# Substitutions in a minibinder against a mycobacterial monooxygenase

The target is an antibiotic biosynthesis monooxygenase from Mycobacterium.

Target sequence: MPVTVILELKIKPDSVSAARDVMGRALQDTRAFDGNLRTDVLVDDADDGHWLIYEIWESVEHDEAYRKFRAGEGRLTELPPLLAAPPVKTRYTTTDI

The starting minibinder has 74 residues: MSEREIAQEIHEGYKRELGDPEFYKKAVDAVALLRKGEKEKAEKILSTLSPEELELVKKNYDLIIQMIELMALV

Here is the predicted structure of the unmutated complex.
């Protein structure tokens, strides 16, 4: 069953341009990864350094395979120096309410 | 230590001692391999570092681990 992942990023004000470059390249891999159904970057209207990365995956297993890639060879080495806080990742299932 | 203090330490440590792009990538990769128990692969990378660079990896080991942990959240 498909799952939704929301990744919250808080980027240092002086690093927003660099973060756009890093994440723009990274999300090409994300969108091409087996089981990625959708990846959108949502930017807070009040803070251009506050992003939500909205992802839909075919299953929990596809999401977990992608995270394993990012924990290993797909590591985003350039990202940590640009962040104002640690990323927050939350996974959701869709309900019929 | 608050999440903002961790991020600030990462940024400041990177700018002061880890900010050479080639060295930074080697340092992160070597430490990540050591954490996985892939000692031989890590030593291949570490053997390419100068004594000064090796000292910086040792000095910043905990900070590099924090960086790796943040990368794994993405």

The site centers on target residues 66 to 89, which include the charged R67, E73 and R75 and a largely nonpolar stretch containing P80, P81, P86 and P87. None of these binders has been made or assayed, so all structures and binding effects are predictions. Each design modifies the current lead and is compared with it.

## M67->I and L73->Q

Together, these helix 4 substitutions give a large predicted gain and become the current lead. I67 loses methionine's contact with target P80. Q73 trades leucine's contact with target P87 for one with K89, and hydrogen bonds through its backbone to target R67. The pose also shifts, bringing binder H11 against target L83 and A85, so credit is hard to assign.

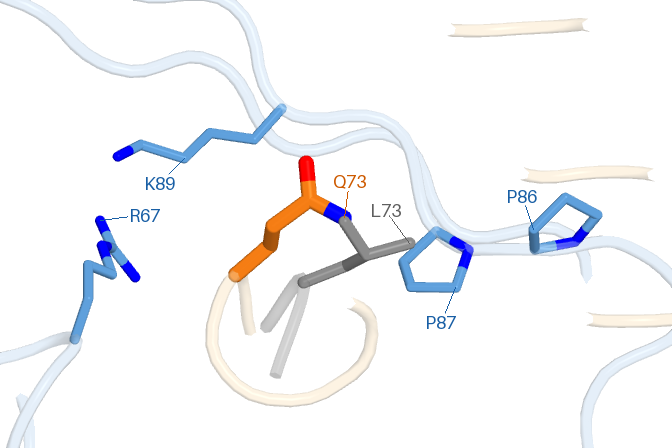
L73->Q near target R67, P86, P87 and K89, with the old side chain gray, the new one orange and target residues blue. Throughout, dashed lines are the polar contacts of just the one model drawn; the description keeps to bonds found in a majority of the models.

## P21->M

Predicted binding is much weaker with P21->M. The helix 2 proline rests against target P81, while the methionine variant cannot be placed reliably. Proline's compact, rigid ring may support both that contact and the local backbone shape.

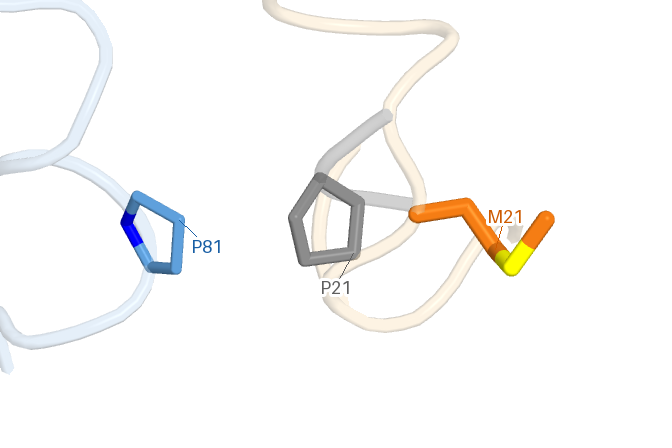
P21->M overlaid on the earlier pose, beside target P81.

## R4->L and K36->E

This pair is far inferior by the score. In helix 1, L4 loses arginine's contact with target V88. In helix 2, E36 touches target G72 but gives up lysine's salt bridge to target E73, placing like charges near each other. Either change could be responsible.

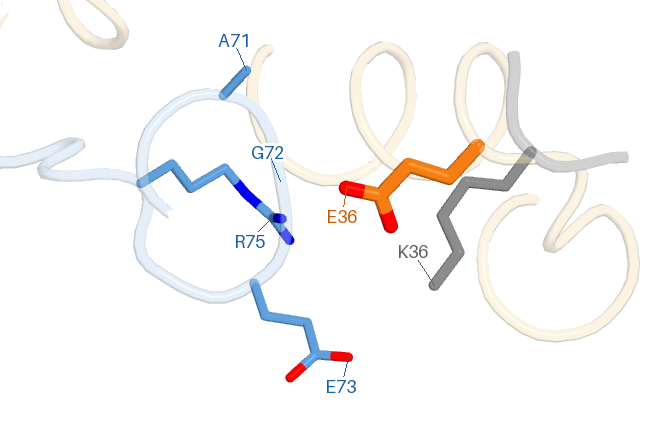
K36->E with target A71, G72, E73 and R75.

## A72->D

A72->D brings a large predicted loss. The helix 4 alanine sits against target R70 and A71, and with aspartate no dependable pose emerges. Despite the nearby arginine, this spot may be too tight for a larger, charged group.

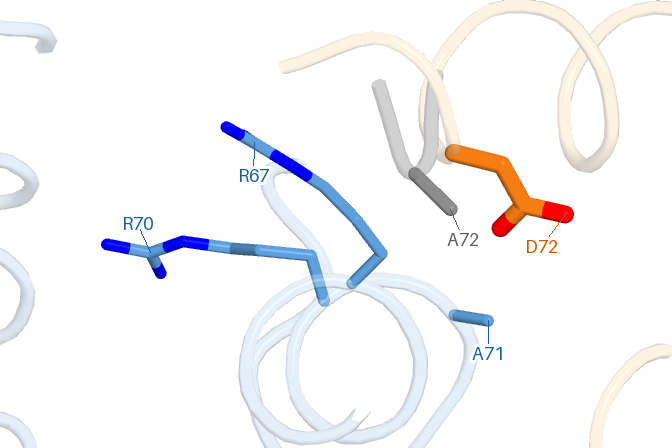
A72->D with target R67, R70 and A71.

## A7->F and Y24->V

The design with both substitutions is far inferior by the score. Binder A7 in helix 1 meets target P86, and Y24 in helix 2 covers target T77 and P80. The variant's placement is uncertain, leaving open whether phenylalanine crowds the interface, valine falls short, or both.

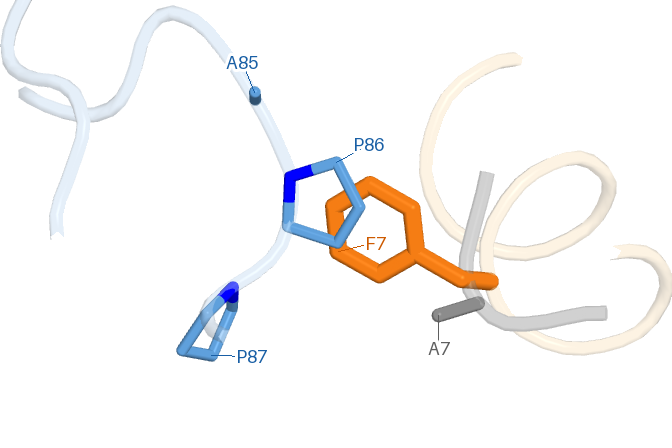
A7->F overlaid on the earlier pose, with target A85, P86 and P87.

## R4->L

On its own, R4->L makes predicted binding much weaker. The contact with target V88 again disappears, probably because leucine lacks the reach of arginine's long side chain. This substitution is enough to account for the loss in the earlier pair, so the cost of K36->E remains unknown.

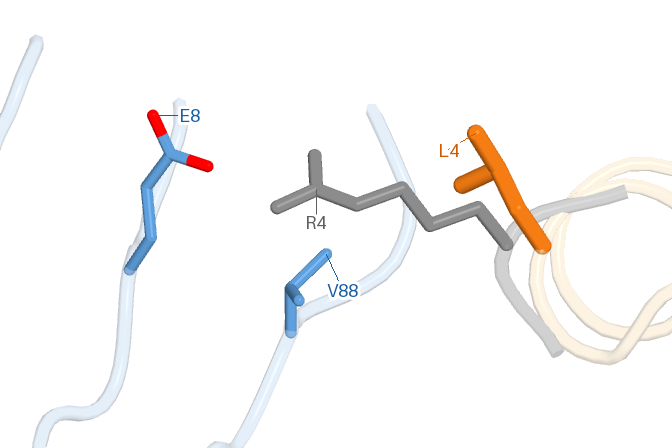
R4->L near target E8 and V88.

## K15->E

K15->E yields a predicted gain and is carried forward. The helix 1 lysine has no consistent partner on the target, whereas glutamate forms a salt bridge with target K12. Binder Y14 also picks up target P81. An acid plausibly suits the neighborhood of K12 better than another positive charge.

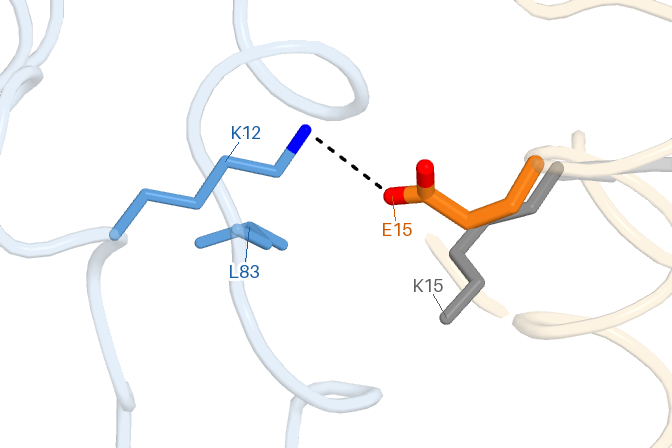
K15->E with target K12 and L83.

## K25->L and D29->Y

Predicted binding is weaker with these two helix 2 substitutions. L25 contacts target T77, which lysine only grazes, and Y29 settles there too. However, D29's salt bridge to target R75 is gone, as is binder L70's contact with target P86. The extra packing apparently fails to compensate.

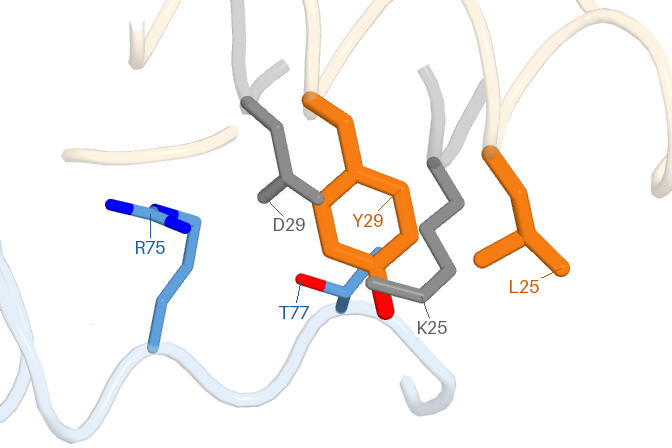
D29->Y and K25->L with target R75 and T77.

## I67->M

Restoring methionine is superior by the score, and this design becomes the current lead. M67 reaches target P80, which the shorter, branched isoleucine does not reliably touch, and binder K25 and V28 gain contact with target T77. Binder E15's bridge to target K12 drops out, so it seems dispensable. In hindsight, L73->Q probably drove the first gain, though it is never tried alone.

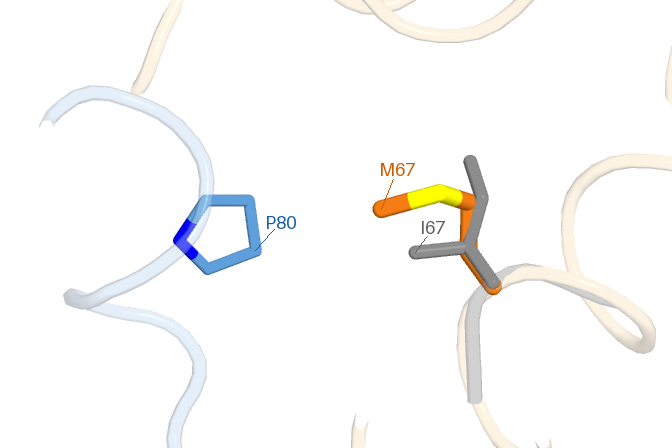
I67->M beside target P80.

## A7->M and Y24->D

The result of this pair is a large predicted loss. The variant has no trustworthy pose in which to check binder A7's former contact with target P86, or Y24's with target T77 and P80. Aspartate is a poor chemical substitute for a ring lying against proline, but methionine may contribute too.

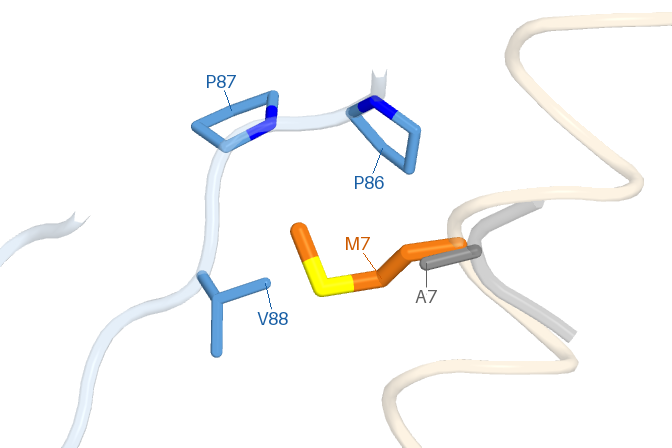
A7->M overlaid on the earlier pose, with target P86, P87 and V88.

## D29->E

Predicted binding is essentially unchanged by D29->E, and the current lead stays. The longer acid only brushes target R75, losing the salt bridge. New bridges from binder E15 to target K12 and from binder K25 to target E78 may offset that.

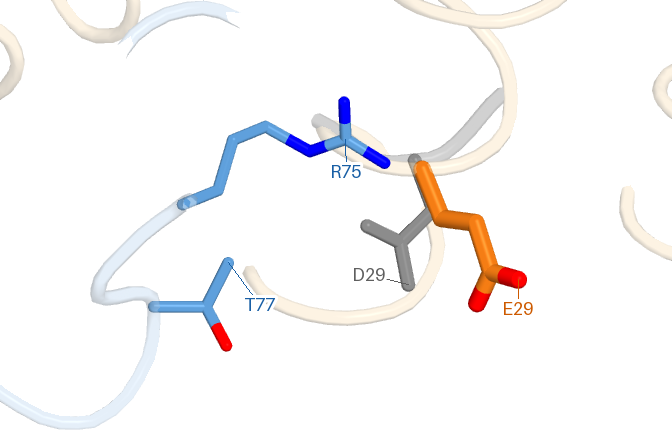
D29->E with target R75 and T77.

## Q8->E and H11->R

These helix 1 substitutions are inferior by the score. E8 makes fuller contact with target P86 than glutamine does. R11 still lies along target A84, A85 and P86, but loses histidine's contact with L83 and its hydrogen bond to the A84 backbone. That poorer fit is a plausible cause, although the two changes are not separated.

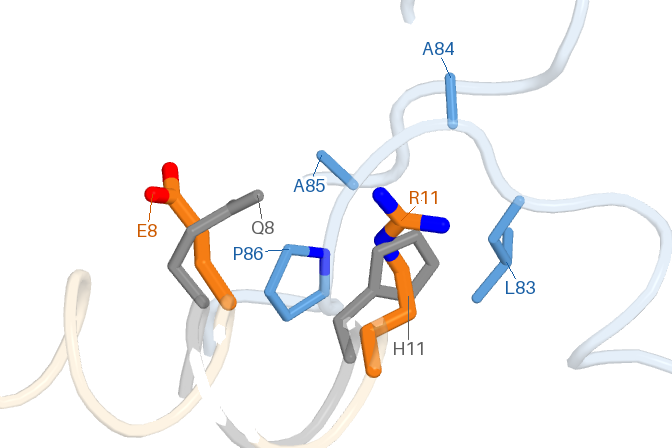
H11->R and Q8->E with target L83, A84, A85 and P86.

## A7->I

A7->I scores about level with the current lead and is not kept. Isoleucine contacts target P86 just as alanine does. Position 7 therefore tolerates some bulk, which points suspicion at Y24 in the two earlier pairs without clearing phenylalanine or methionine.

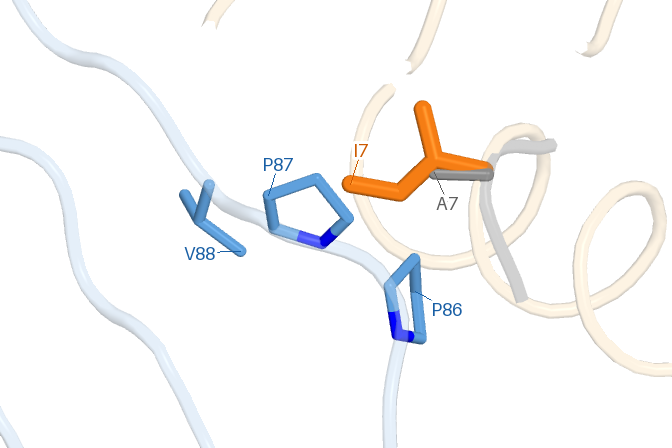
A7->I with target P86, P87 and V88.

## K25->R and D29->V

With this pair, predicted binding is much weaker. R25 retains only a glancing contact with target T77, and V29 has no lasting partner in place of aspartate's bridge to target R75. Binder K36 also loses its bridge to target E73. Since glutamate is tolerated at 29 without a bridge, the negative charge may matter more than the exact pairing, though R25 could share the blame.

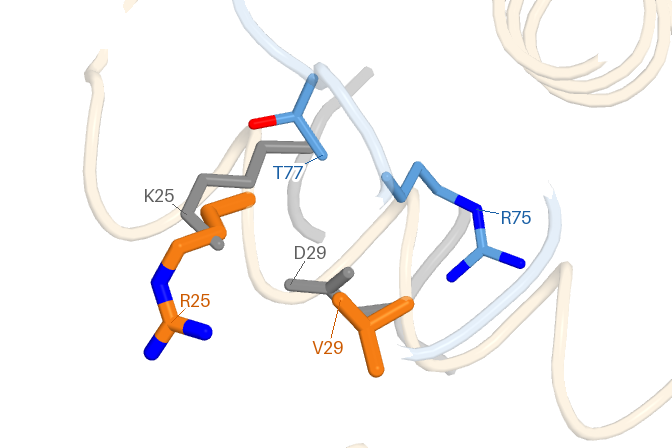
D29->V and K25->R with target R75 and T77.

## V28->E and A72->Y

A large predicted loss follows from this combination. Binder V28 in helix 2 normally lies against target T77, and A72 against target R70 and A71, but the variant's pose is unresolved. Tyrosine's bulk fits the idea that position 72 is cramped, although charge at 28 could also hurt.

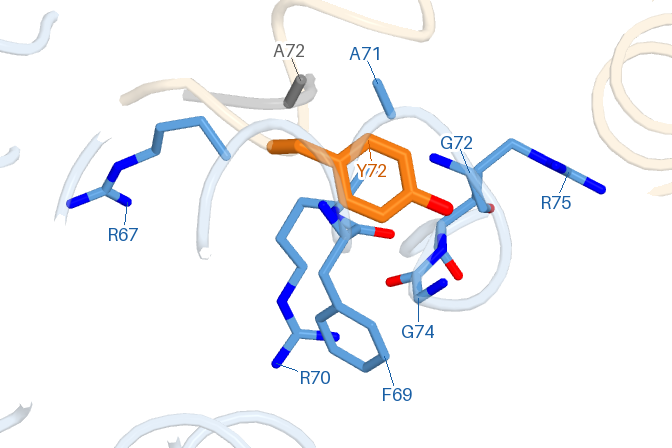
A72->Y overlaid on the earlier pose, with target R67, R70, A71 and neighboring residues.

## K36->R

K36->R makes no real difference to predicted binding, so lysine stays. Arginine preserves the salt bridge to target E73, suggesting that either basic side chain serves here.

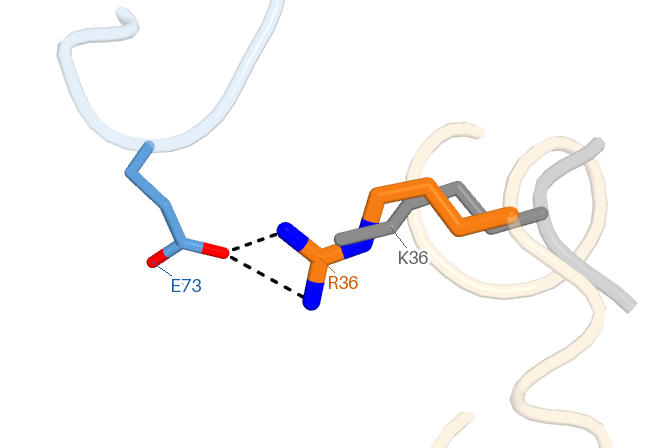
K36->R beside target E73.

## What the predictions favor

The best design is the one produced by I67->M, which differs from the start only by K15->E and L73->Q. It is far superior to the start by the score, and its interface is modelled with confidence.

Final sequence: MSEREIAQEIHEGYERELGDPEFYKKAVDAVALLRKGEKEKAEKILSTLSPEELELVKKNYDLIIQMIELMAQV

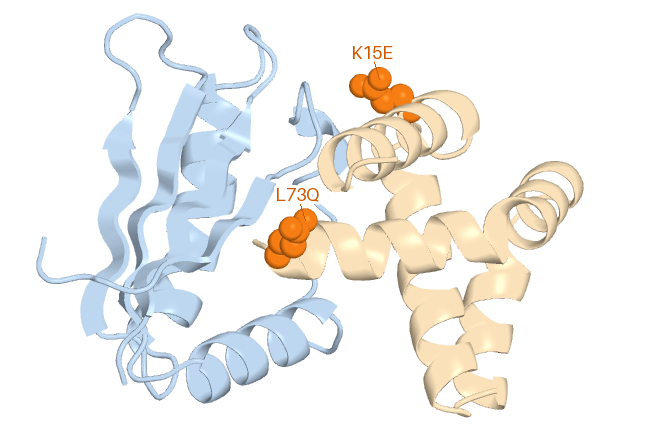
The final complex, with the target pale blue, the binder pale orange and side chains that differ from the start as orange spheres.

The predictions favor close packing along the target's proline-rich stretch. Binder P21 meets target P81, Y24 and M67 meet P80, and H11 follows L83 to P86 with a hydrogen bond to the backbone. Position 4 prefers arginine's reach toward target V88, while position 7 accepts alanine or isoleucine. The support for Y24 and H11 comes only from paired substitutions.

At the binder's C-terminal end, the favored arrangement is a small A72 and a polar Q73, whose backbone bonds to target R67. The nonpolar binder residues L70, M71 and V74 cover target P87 and its surroundings, though they are never varied.

Around this core, the models favor complementary charges: an acid at binder 15 near target K12, probably an acid at 29 near target R75, and lysine or arginine at 36 facing target E73. They disfavor leucine at 4, methionine at 21, isoleucine at 67 and aspartate at 72. Shrinking Y24, putting bulk at 72 and removing the charge at 29 also look risky, although each is seen only alongside another change.